# Minibinder variants against a bacterial DUF6314 domain-containing protein

Target, a DUF6314 domain-containing protein from bacteria: MAEIEALIQRLWRQLPQIGAFAFTASNAEGSATDWCGSGEGEVVVTDHQGGWLFAEQGRYTTPHGRVLAMHNRFWWQRGEQGIRLSHLRYEQPVVLFELLPQADGCWLTAEPHLCGQDHYSAELTPSGDGFLLGWQITGPRKNERLSYRYQE

Starting minibinder: MIRRYTLHIHIPHRGDFDEEFEVDDDNVDLRDEALAAVKEFLAQMPSVDAEITVTIDGDVYEYDGETLKYIR

Structure prediction before any mutation:
């Protein structure tokens, strides 16, 4: 219990220090979608109802070289046993997954989270001045992987 | 002389994306240009569950799968 709380506190204190993101998105066999490519930009972290709101703004580049302005809002909430990540659009959060700390200091979803017909799972790996966050999304038409790098 | 329209693309659980276009031709119909741009995006990114609107001179149009409908 004390070790779990210490791991949660360590990540919780790092979250508001994040200032940048980069990601890649790819599709594996069986995916009918082709949302893939890369993105990068800045993160502004603010307090939101006792959690951390990641306001992400940057650029997304498609595999065809098309560049779009990108905006995203993620909400991180602390629990007693883990940390929850939600996508925030308008004022309604949609839970994506809950990350639980592991003995080696990494974080995993215990079970895939069902959102609509798609299952979401994730891993988080702390690093020196940031963390890596990997997502796996599987469903009837989807087999997608997102790899985020967050840095201070 | 230079006219602009902006595509607003929402992809659930992935984010919101914007692309602005400039047209230097007073004789083109910007709604036709914007519809073509929407269809070109969807041709490059088929099967994503995208919600697309377009802003032209402060007016907002929603793509309904075939055409652009004024909504405000």
């Amino acid at each position: 219990m004390a070790e779990i709380e210490a791991l949660i506190q360590r990540l919780w204190r790092q979250l508001p220090q994040i200032g940048a993101f980069a990601f890649t998105a790819s599709n594996a066999e069986g995916s009918a979608t082709d949302w893939c490519g890369s993105g990068e930009g800045e993160v502004v972290v603010t307090d939101h109802q006792g959690g951390w709101l990641f306001a992400e703004q940057g650029r997304y580049t498609t595999p065809h070289g098309r560049v779009l302005a990108m905006h995203n809002r993620f909400w991180w909430q602390r629990g007693e046993q883990g940390i929850r990540l939600s996508h925030l659009r308008y004022e309604q959060p949609v839970v994506l997954f809950e990350l639980l700390p592991q003995a080696d200091g990494c974080w995993l979803t215990a079970e895939p989270h069902l959102c609509g017909q798609d299952h979401y799972s994730a891993e988080l790996t702390p690093s020196g001045d940031g963390f890596l966050l990997g997502w796996q999304i599987t469903g009837p038409r989807k087999n997608e992987r997102l790899s985020y790098r967050y840095q201070e | 002389m230079i006219r602009r329209y902006t595509l607003h693309i929402h992809i659930p659980h992935r984010g919101d994306f914007d692309e602005e276009f400039e047209v230097d031709d007073d004789n083109v119909d910007l709604r036709d240009e914007a519809l073509a741009a929407v269809k070109e995006f969807l041709a490059q990114m088929p099967s994503v569950d995208a919600e697309i609107t377009v802003t032209i001179d402060g007016d907002v149009y929603e793509y309904d799968g075939e055409t652009l409908k004024y909504i405000r």

All structures and binding effects described here are predicted by computation, and none has been measured.

## D18→V/E19→M

The double change D18→V/E19→M is predicted to be harmful, leaving the starting design as the incumbent. There, binder D18 pairs its backbone with target A69 and hydrogen-bonds to target H71, while binder E19 forms a salt bridge with target R66. The mutant cannot be placed reliably on the target, so the loss of these polar contacts is only a possible explanation.

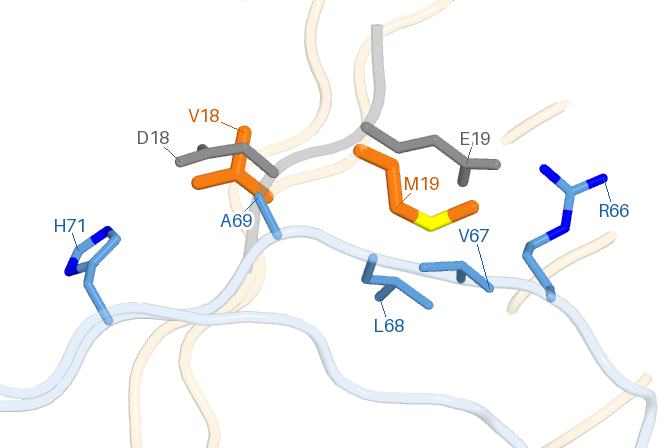
Binder D18→V/E19→M beside target R66, L68, A69 and H71, with old side chains gray, new ones orange and target residues blue. These views use one predicted model apiece and draw its polar contacts as dashes; the text follows the consensus of the predictions, so the two can differ.

## R14→L/E19→D

With R14→L/E19→D, predicted binding is essentially unchanged, and the incumbent stays. Binder R14, on the second strand, forms a salt bridge with target E144 and a hydrogen bond with target Y120. Leucine gives up both but keeps target W35 and adds target F23 and L146, so nonpolar contact may compensate. The shorter binder D19 still reaches target R66 with its charge.

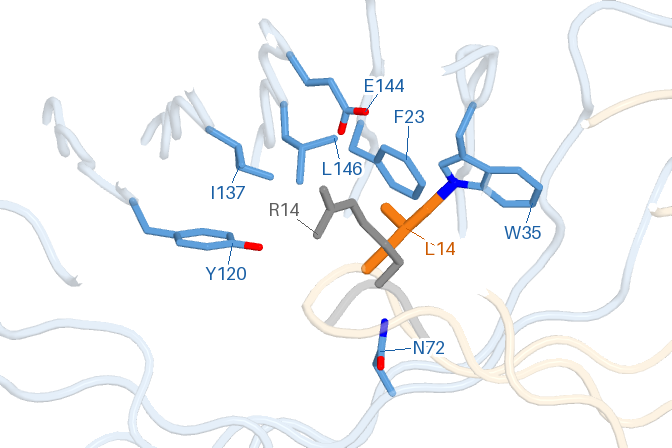
Binder R14→L among target F23, W35, Y120, E144 and L146.

## F17→Y/Q44→E

Predicted affinity is higher for F17→Y/Q44→E, which becomes the incumbent. Tyrosine lies against target W35, Y60, L68 and M70, just as phenylalanine does. On the binder helix, E44 turns a hydrogen bond with target R66 into a salt bridge and adds a backbone hydrogen bond with target H64. The new charge pair is a plausible reason, although this mutant does not separate the changes.

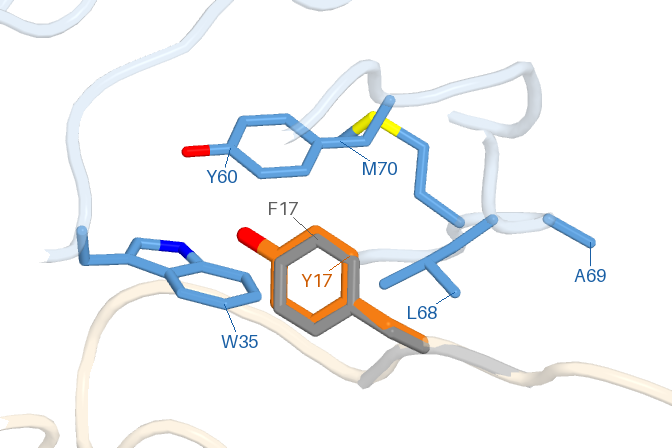
Binder F17→Y against target W35, Y60, L68 and M70.

## R14→F/P46→G

R14→F/P46→G is predicted to be severely damaging. Phenylalanine sits among target W35, I137 and L146, but presents an uncharged ring to target E144 in place of the salt bridge. In the binder loop after the helix, glycine loses proline's faint contact with target D34. A bulky ring beside an acid and a more flexible loop could each contribute.

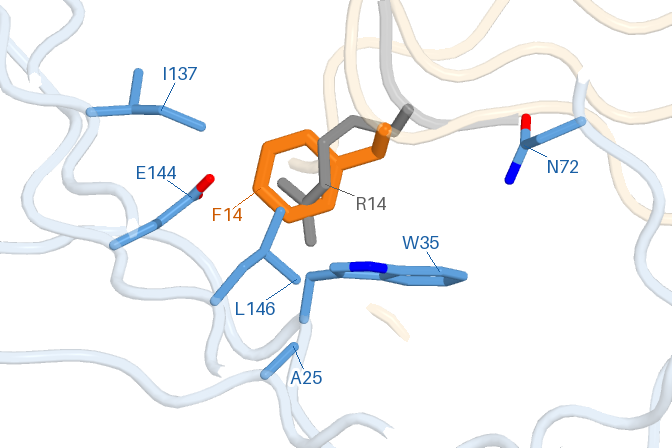
Binder R14→F with target W35, I137, E144 and L146.

## G15→D

The single change G15→D reduces predicted binding. Binder G15, in the second strand, only grazes target H71, N72 and H87. Aspartate hydrogen-bonds to target N72 and Y148, yet binder H13 loses target L96 and binder S47 loses its backbone bond with target D34. Fitting a charged group into this close approach may cost more than the new bonds return.

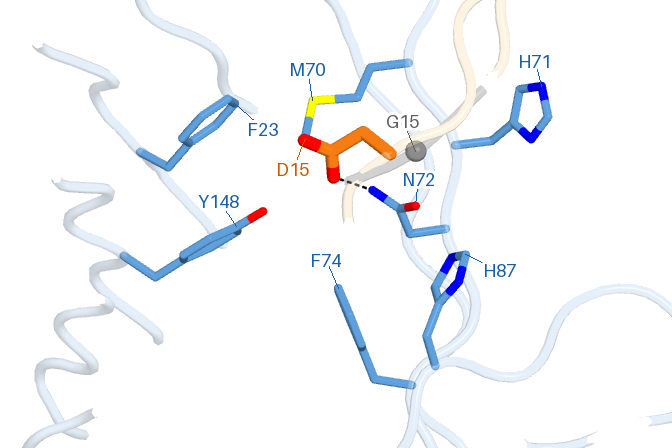
Binder G15→D near target H71, N72, H87 and Y148.

## R14→K/M45→G

For R14→K/M45→G, the predicted effect is negative. Lysine keeps the salt bridge with target E144, but rests against target W35 instead of I137 and L146. Glycine removes the loop methionine's packing against target D34, W35 and T62. The loop makes new backbone hydrogen bonds with target D34 and W35, which apparently do not offset the combined losses.

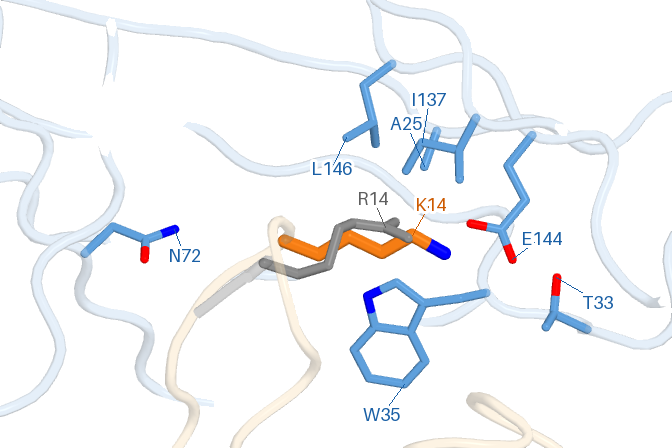
Binder R14→K alongside target W35, I137, E144 and L146.

## D49→N

D49→N lowers predicted affinity. Binder D49 is a loop residue in marginal contact with target K142, and asparagine has no consistent partner on the target. Because the two side chains are similar in size, a lost attraction to the lysine is a reasonable inference, but so slight a contact explains little.

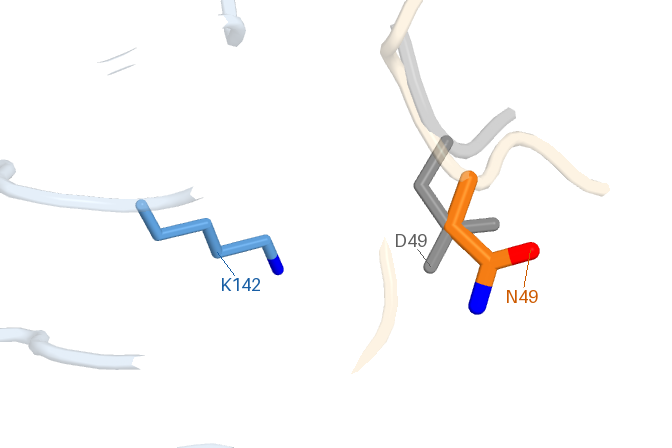
Binder D49→N and target K142.

## H13→D

Predicted binding is reduced by H13→D. Binder H13, in the loop between the first two strands, lies on a largely nonpolar patch of target V94, L96, C115 and Y120. Aspartate retains only Y120, to which it hydrogen-bonds, and the salt bridge from binder D16 to target R89 also disappears. A small, charged side chain probably covers this patch poorly.

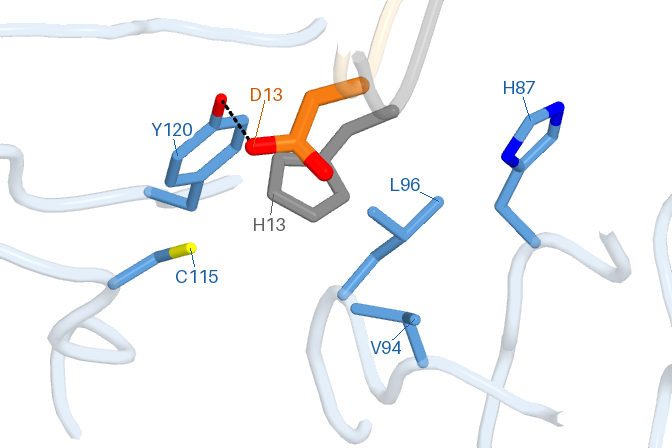
Binder H13→D facing target V94, L96, C115 and Y120.

## H13→W/P46→R

The mutant H13→W/P46→R is predicted to be harmful. Tryptophan keeps histidine's partners and adds target H113, while arginine gains a salt bridge and a backbone hydrogen bond with target D34. These gains do not explain the result. The cost may lie nearby, where binder S47 loses target A32 and T33, and binder D49 approaches the like-charged target D118.

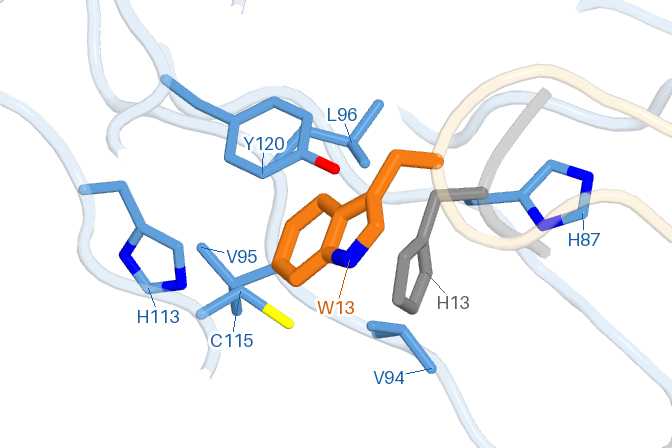
Binder H13→W with target V94, L96, H113, C115 and Y120.

## R14→K/E19→A

R14→K/E19→A has a negative predicted effect. Lysine preserves the salt bridge with target E144 but lacks arginine's contact with target I137 and L146. Alanine removes the salt bridge to target R66 and hardly reaches target L68. Either loss could matter, and retaining a positive charge at binder position 14 is not enough to protect this combination.

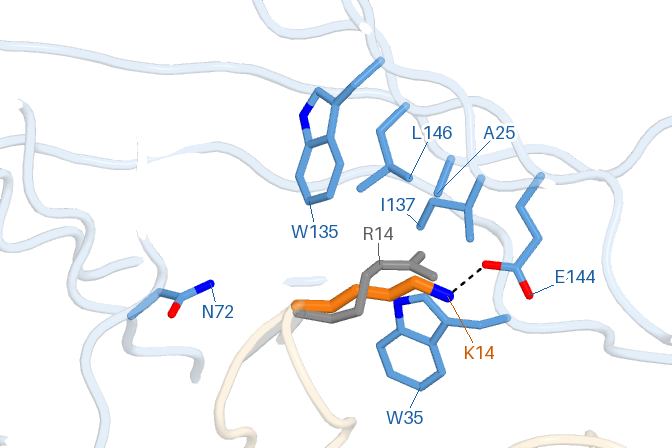
Binder R14→K near target N72, I137, E144 and L146.

## R14→V/D16→Q

Predicted affinity is lower with R14→V/D16→Q. The short valine touches only target L146, giving up target N72, I137 and E144. Glutamine maintains the backbone pairing with target H71 but cannot replace the salt bridge between binder D16 and target R89. Removing charge pairs from both positions of the strand is a likely cause, with the share of each unknown.

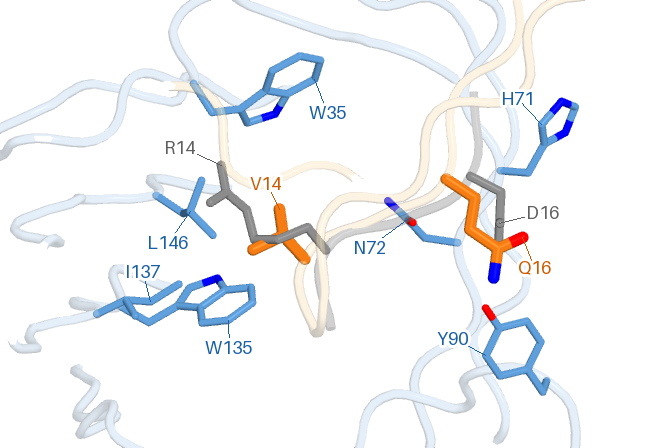
Binder R14→V/D16→Q beside target H71, N72, I137 and L146.

## R14→Q/M45→Q

R14→Q/M45→Q is predicted to be tolerated, without displacing the incumbent. Binder Q14 keeps arginine's contacts with target N72, I137 and L146, and meets target E144 through a hydrogen bond. Binder Q45 still leans on target W35, though no longer on target D34 or T62. Glutamine seems long enough to do much of the original work at both sites.

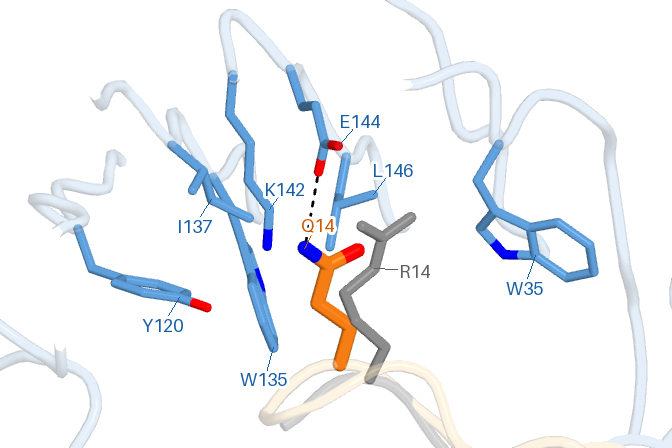
Binder R14→Q among target W35, I137, E144 and L146.

## H13→F/S47→G

The pair H13→F/S47→G is predicted to be advantageous, and both changes enter the incumbent. Phenylalanine covers target V94, L96 and C115, a surface that should suit a nonpolar ring. Glycine exchanges serine's contacts with target A32, T33 and D34 for a backbone hydrogen bond with target R141. Binder R14 also gains a hydrogen bond to target Y120. The benefit could come from the ring, the rearranged loop or both.

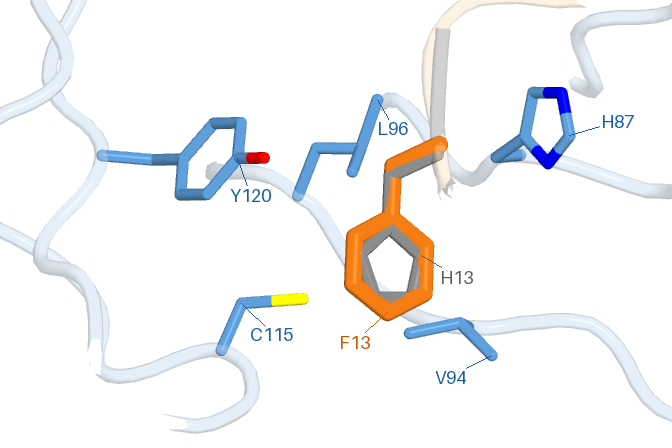
Binder H13→F against target H87, V94, L96, C115 and Y120.

## P46→R

On its own, P46→R is predicted to be damaging. Proline only brushes target A32, T33 and D34, whereas arginine forms a salt bridge and a backbone hydrogen bond with D34. However, binder R14 loses its hydrogen bond to target Y120 and its contact with target I137, and binder D16 loses its salt bridge to target R89. Proline may matter mainly by holding the loop in shape.

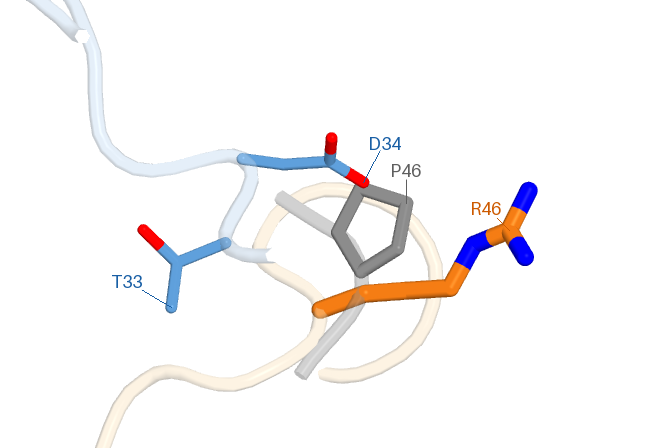
Binder P46→R next to target T33 and D34.

## F41→D/E44→L

Predicted binding is sharply reduced by F41→D/E44→L. In the incumbent's helix, F41 lies against target R66 and L68, while E44 hydrogen-bonds to target T62 and pairs with R66. The mutant moves that salt bridge to binder D41 and leaves L44 touching only target H64. The relocated charge apparently cannot make up for losing the aromatic packing and glutamate's polar contacts together.

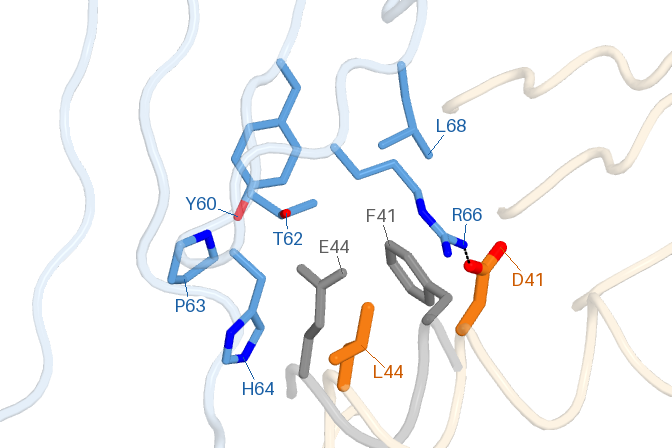
Binder F41→D/E44→L with target T62, H64, R66 and L68.

## Y17→F

Y17→F, a return to the starting residue, improves predicted binding and is carried into the incumbent. Both rings contact target W35, Y60, L68 and M70, so their partners do not explain the difference. The hydroxyl may simply be unwelcome in these hydrophobic surroundings. This also suggests that Q44→E accounts for the gain in F17→Y/Q44→E, although the background differs.

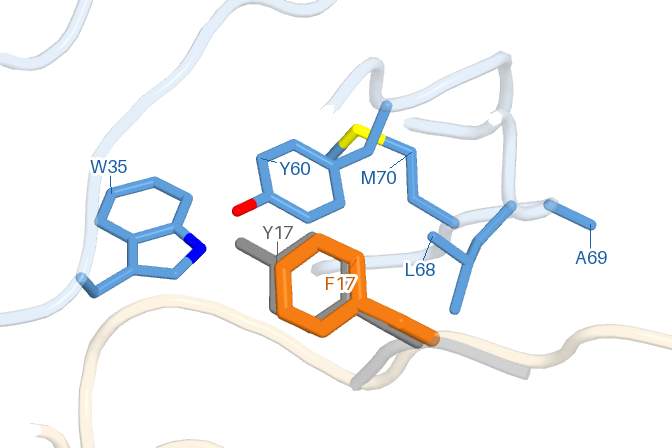
Binder Y17→F amid target W35, Y60, L68 and M70.

## D18→W

D18→W is predicted to be harmless but brings no clear gain, so the incumbent keeps aspartate. The backbone hydrogen bond with target A69 persists, and the indole adds contact with target A69 and H71 as binder D16 loses its packing against H71. Tolerance of such a different side chain suggests that this position contributes mostly through its backbone.

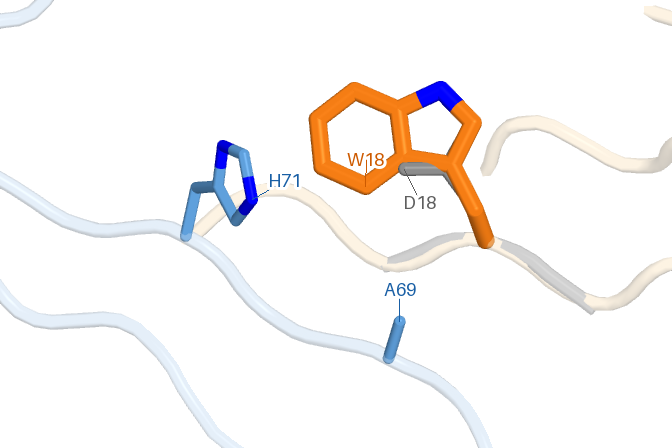
Binder D18→W beside target A69 and H71.

## I9→M/E19→A

With I9→M/E19→A, predicted affinity is much lower. At binder position 9, on the first strand, either side chain only skims target L68. Alanine keeps some contact with L68 but loses the salt bridge to target R66, which pairs with binder E44 instead. The missing acid is the more visible cause, though methionine could also disturb the binder's own packing.

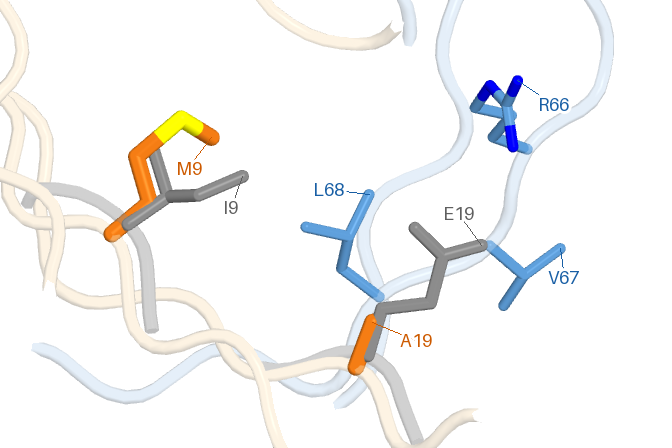
Binder I9→M/E19→A near target R66, V67 and L68.

## R14→Q/G15→T

The predicted effect of R14→Q/G15→T is strongly negative. Glutamine replaces the salt bridge to target E144 with a hydrogen bond and retains target W35, Y120 and I137. Threonine adds contacts with target W35 and N72 where glycine has no side chain. Since Q14 is tolerated in another mutant and G15→D alone is harmful, crowding at binder position 15 is the likelier cause, though it is not isolated here.

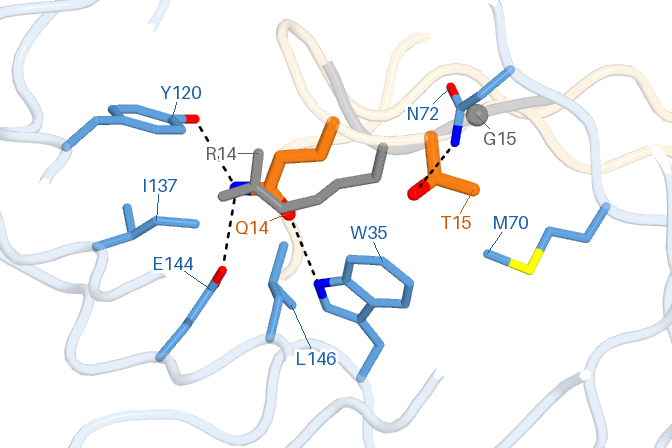
Binder R14→Q/G15→T with target W35, N72, Y120, I137 and E144.

## H13→F/Q44→E/S47→G

The best design overall is the last incumbent, which differs from the start by H13→F/Q44→E/S47→G. Its predicted binding is greatly improved over the start, and its interface is modelled with confidence.

Final minibinder: MIRRYTLHIHIPFRGDFDEEFEVDDDNVDLRDEALAAVKEFLAEMPGVDAEITVTIDGDVYEYDGETLKYIR

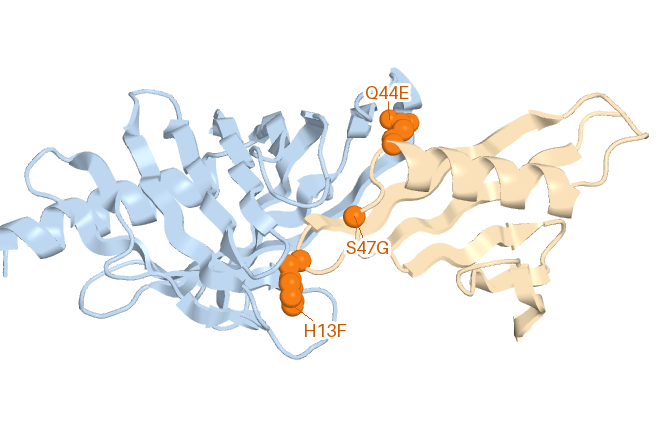
The whole final complex, with the target pale blue, the binder pale orange and the side chains that differ from the start as orange spheres.

## What this target wants from a binder

The predictions favor a binder strand whose positions 16 and 18 pair through the backbone with target H71 and A69. Along it, they favor glycine at 15, phenylalanine over tyrosine at 17, and acids at 16 and 19 facing target R89 and R66, although those acids are only changed alongside other residues. Binder position 18 accepts tryptophan as well as aspartate. Arginine at 14 combines nonpolar packing with a salt bridge to target E144, but leucine and glutamine each appear in a tolerated mutant, so its charge seems dispensable.

Around the strand, the favored binder has phenylalanine at 13 against target V94 and C115, and a helix offering F41 and E44 to the target surface from T62 to L68. The following loop does best with a long side chain at 45 against target W35, proline at 46, glycine at 47 and aspartate at 49. Support for binder F13 and G47 applies to them as a pair.

In the binder, the predictions argue against aspartate at 13, added bulk at 15, arginine at 46, neutralizing the acids at 16, 19 or 49, and replacing F41 and E44 together. They also caution against judging a change by a new hydrogen bond or salt bridge alone, since several mutants gain one while predicted affinity falls.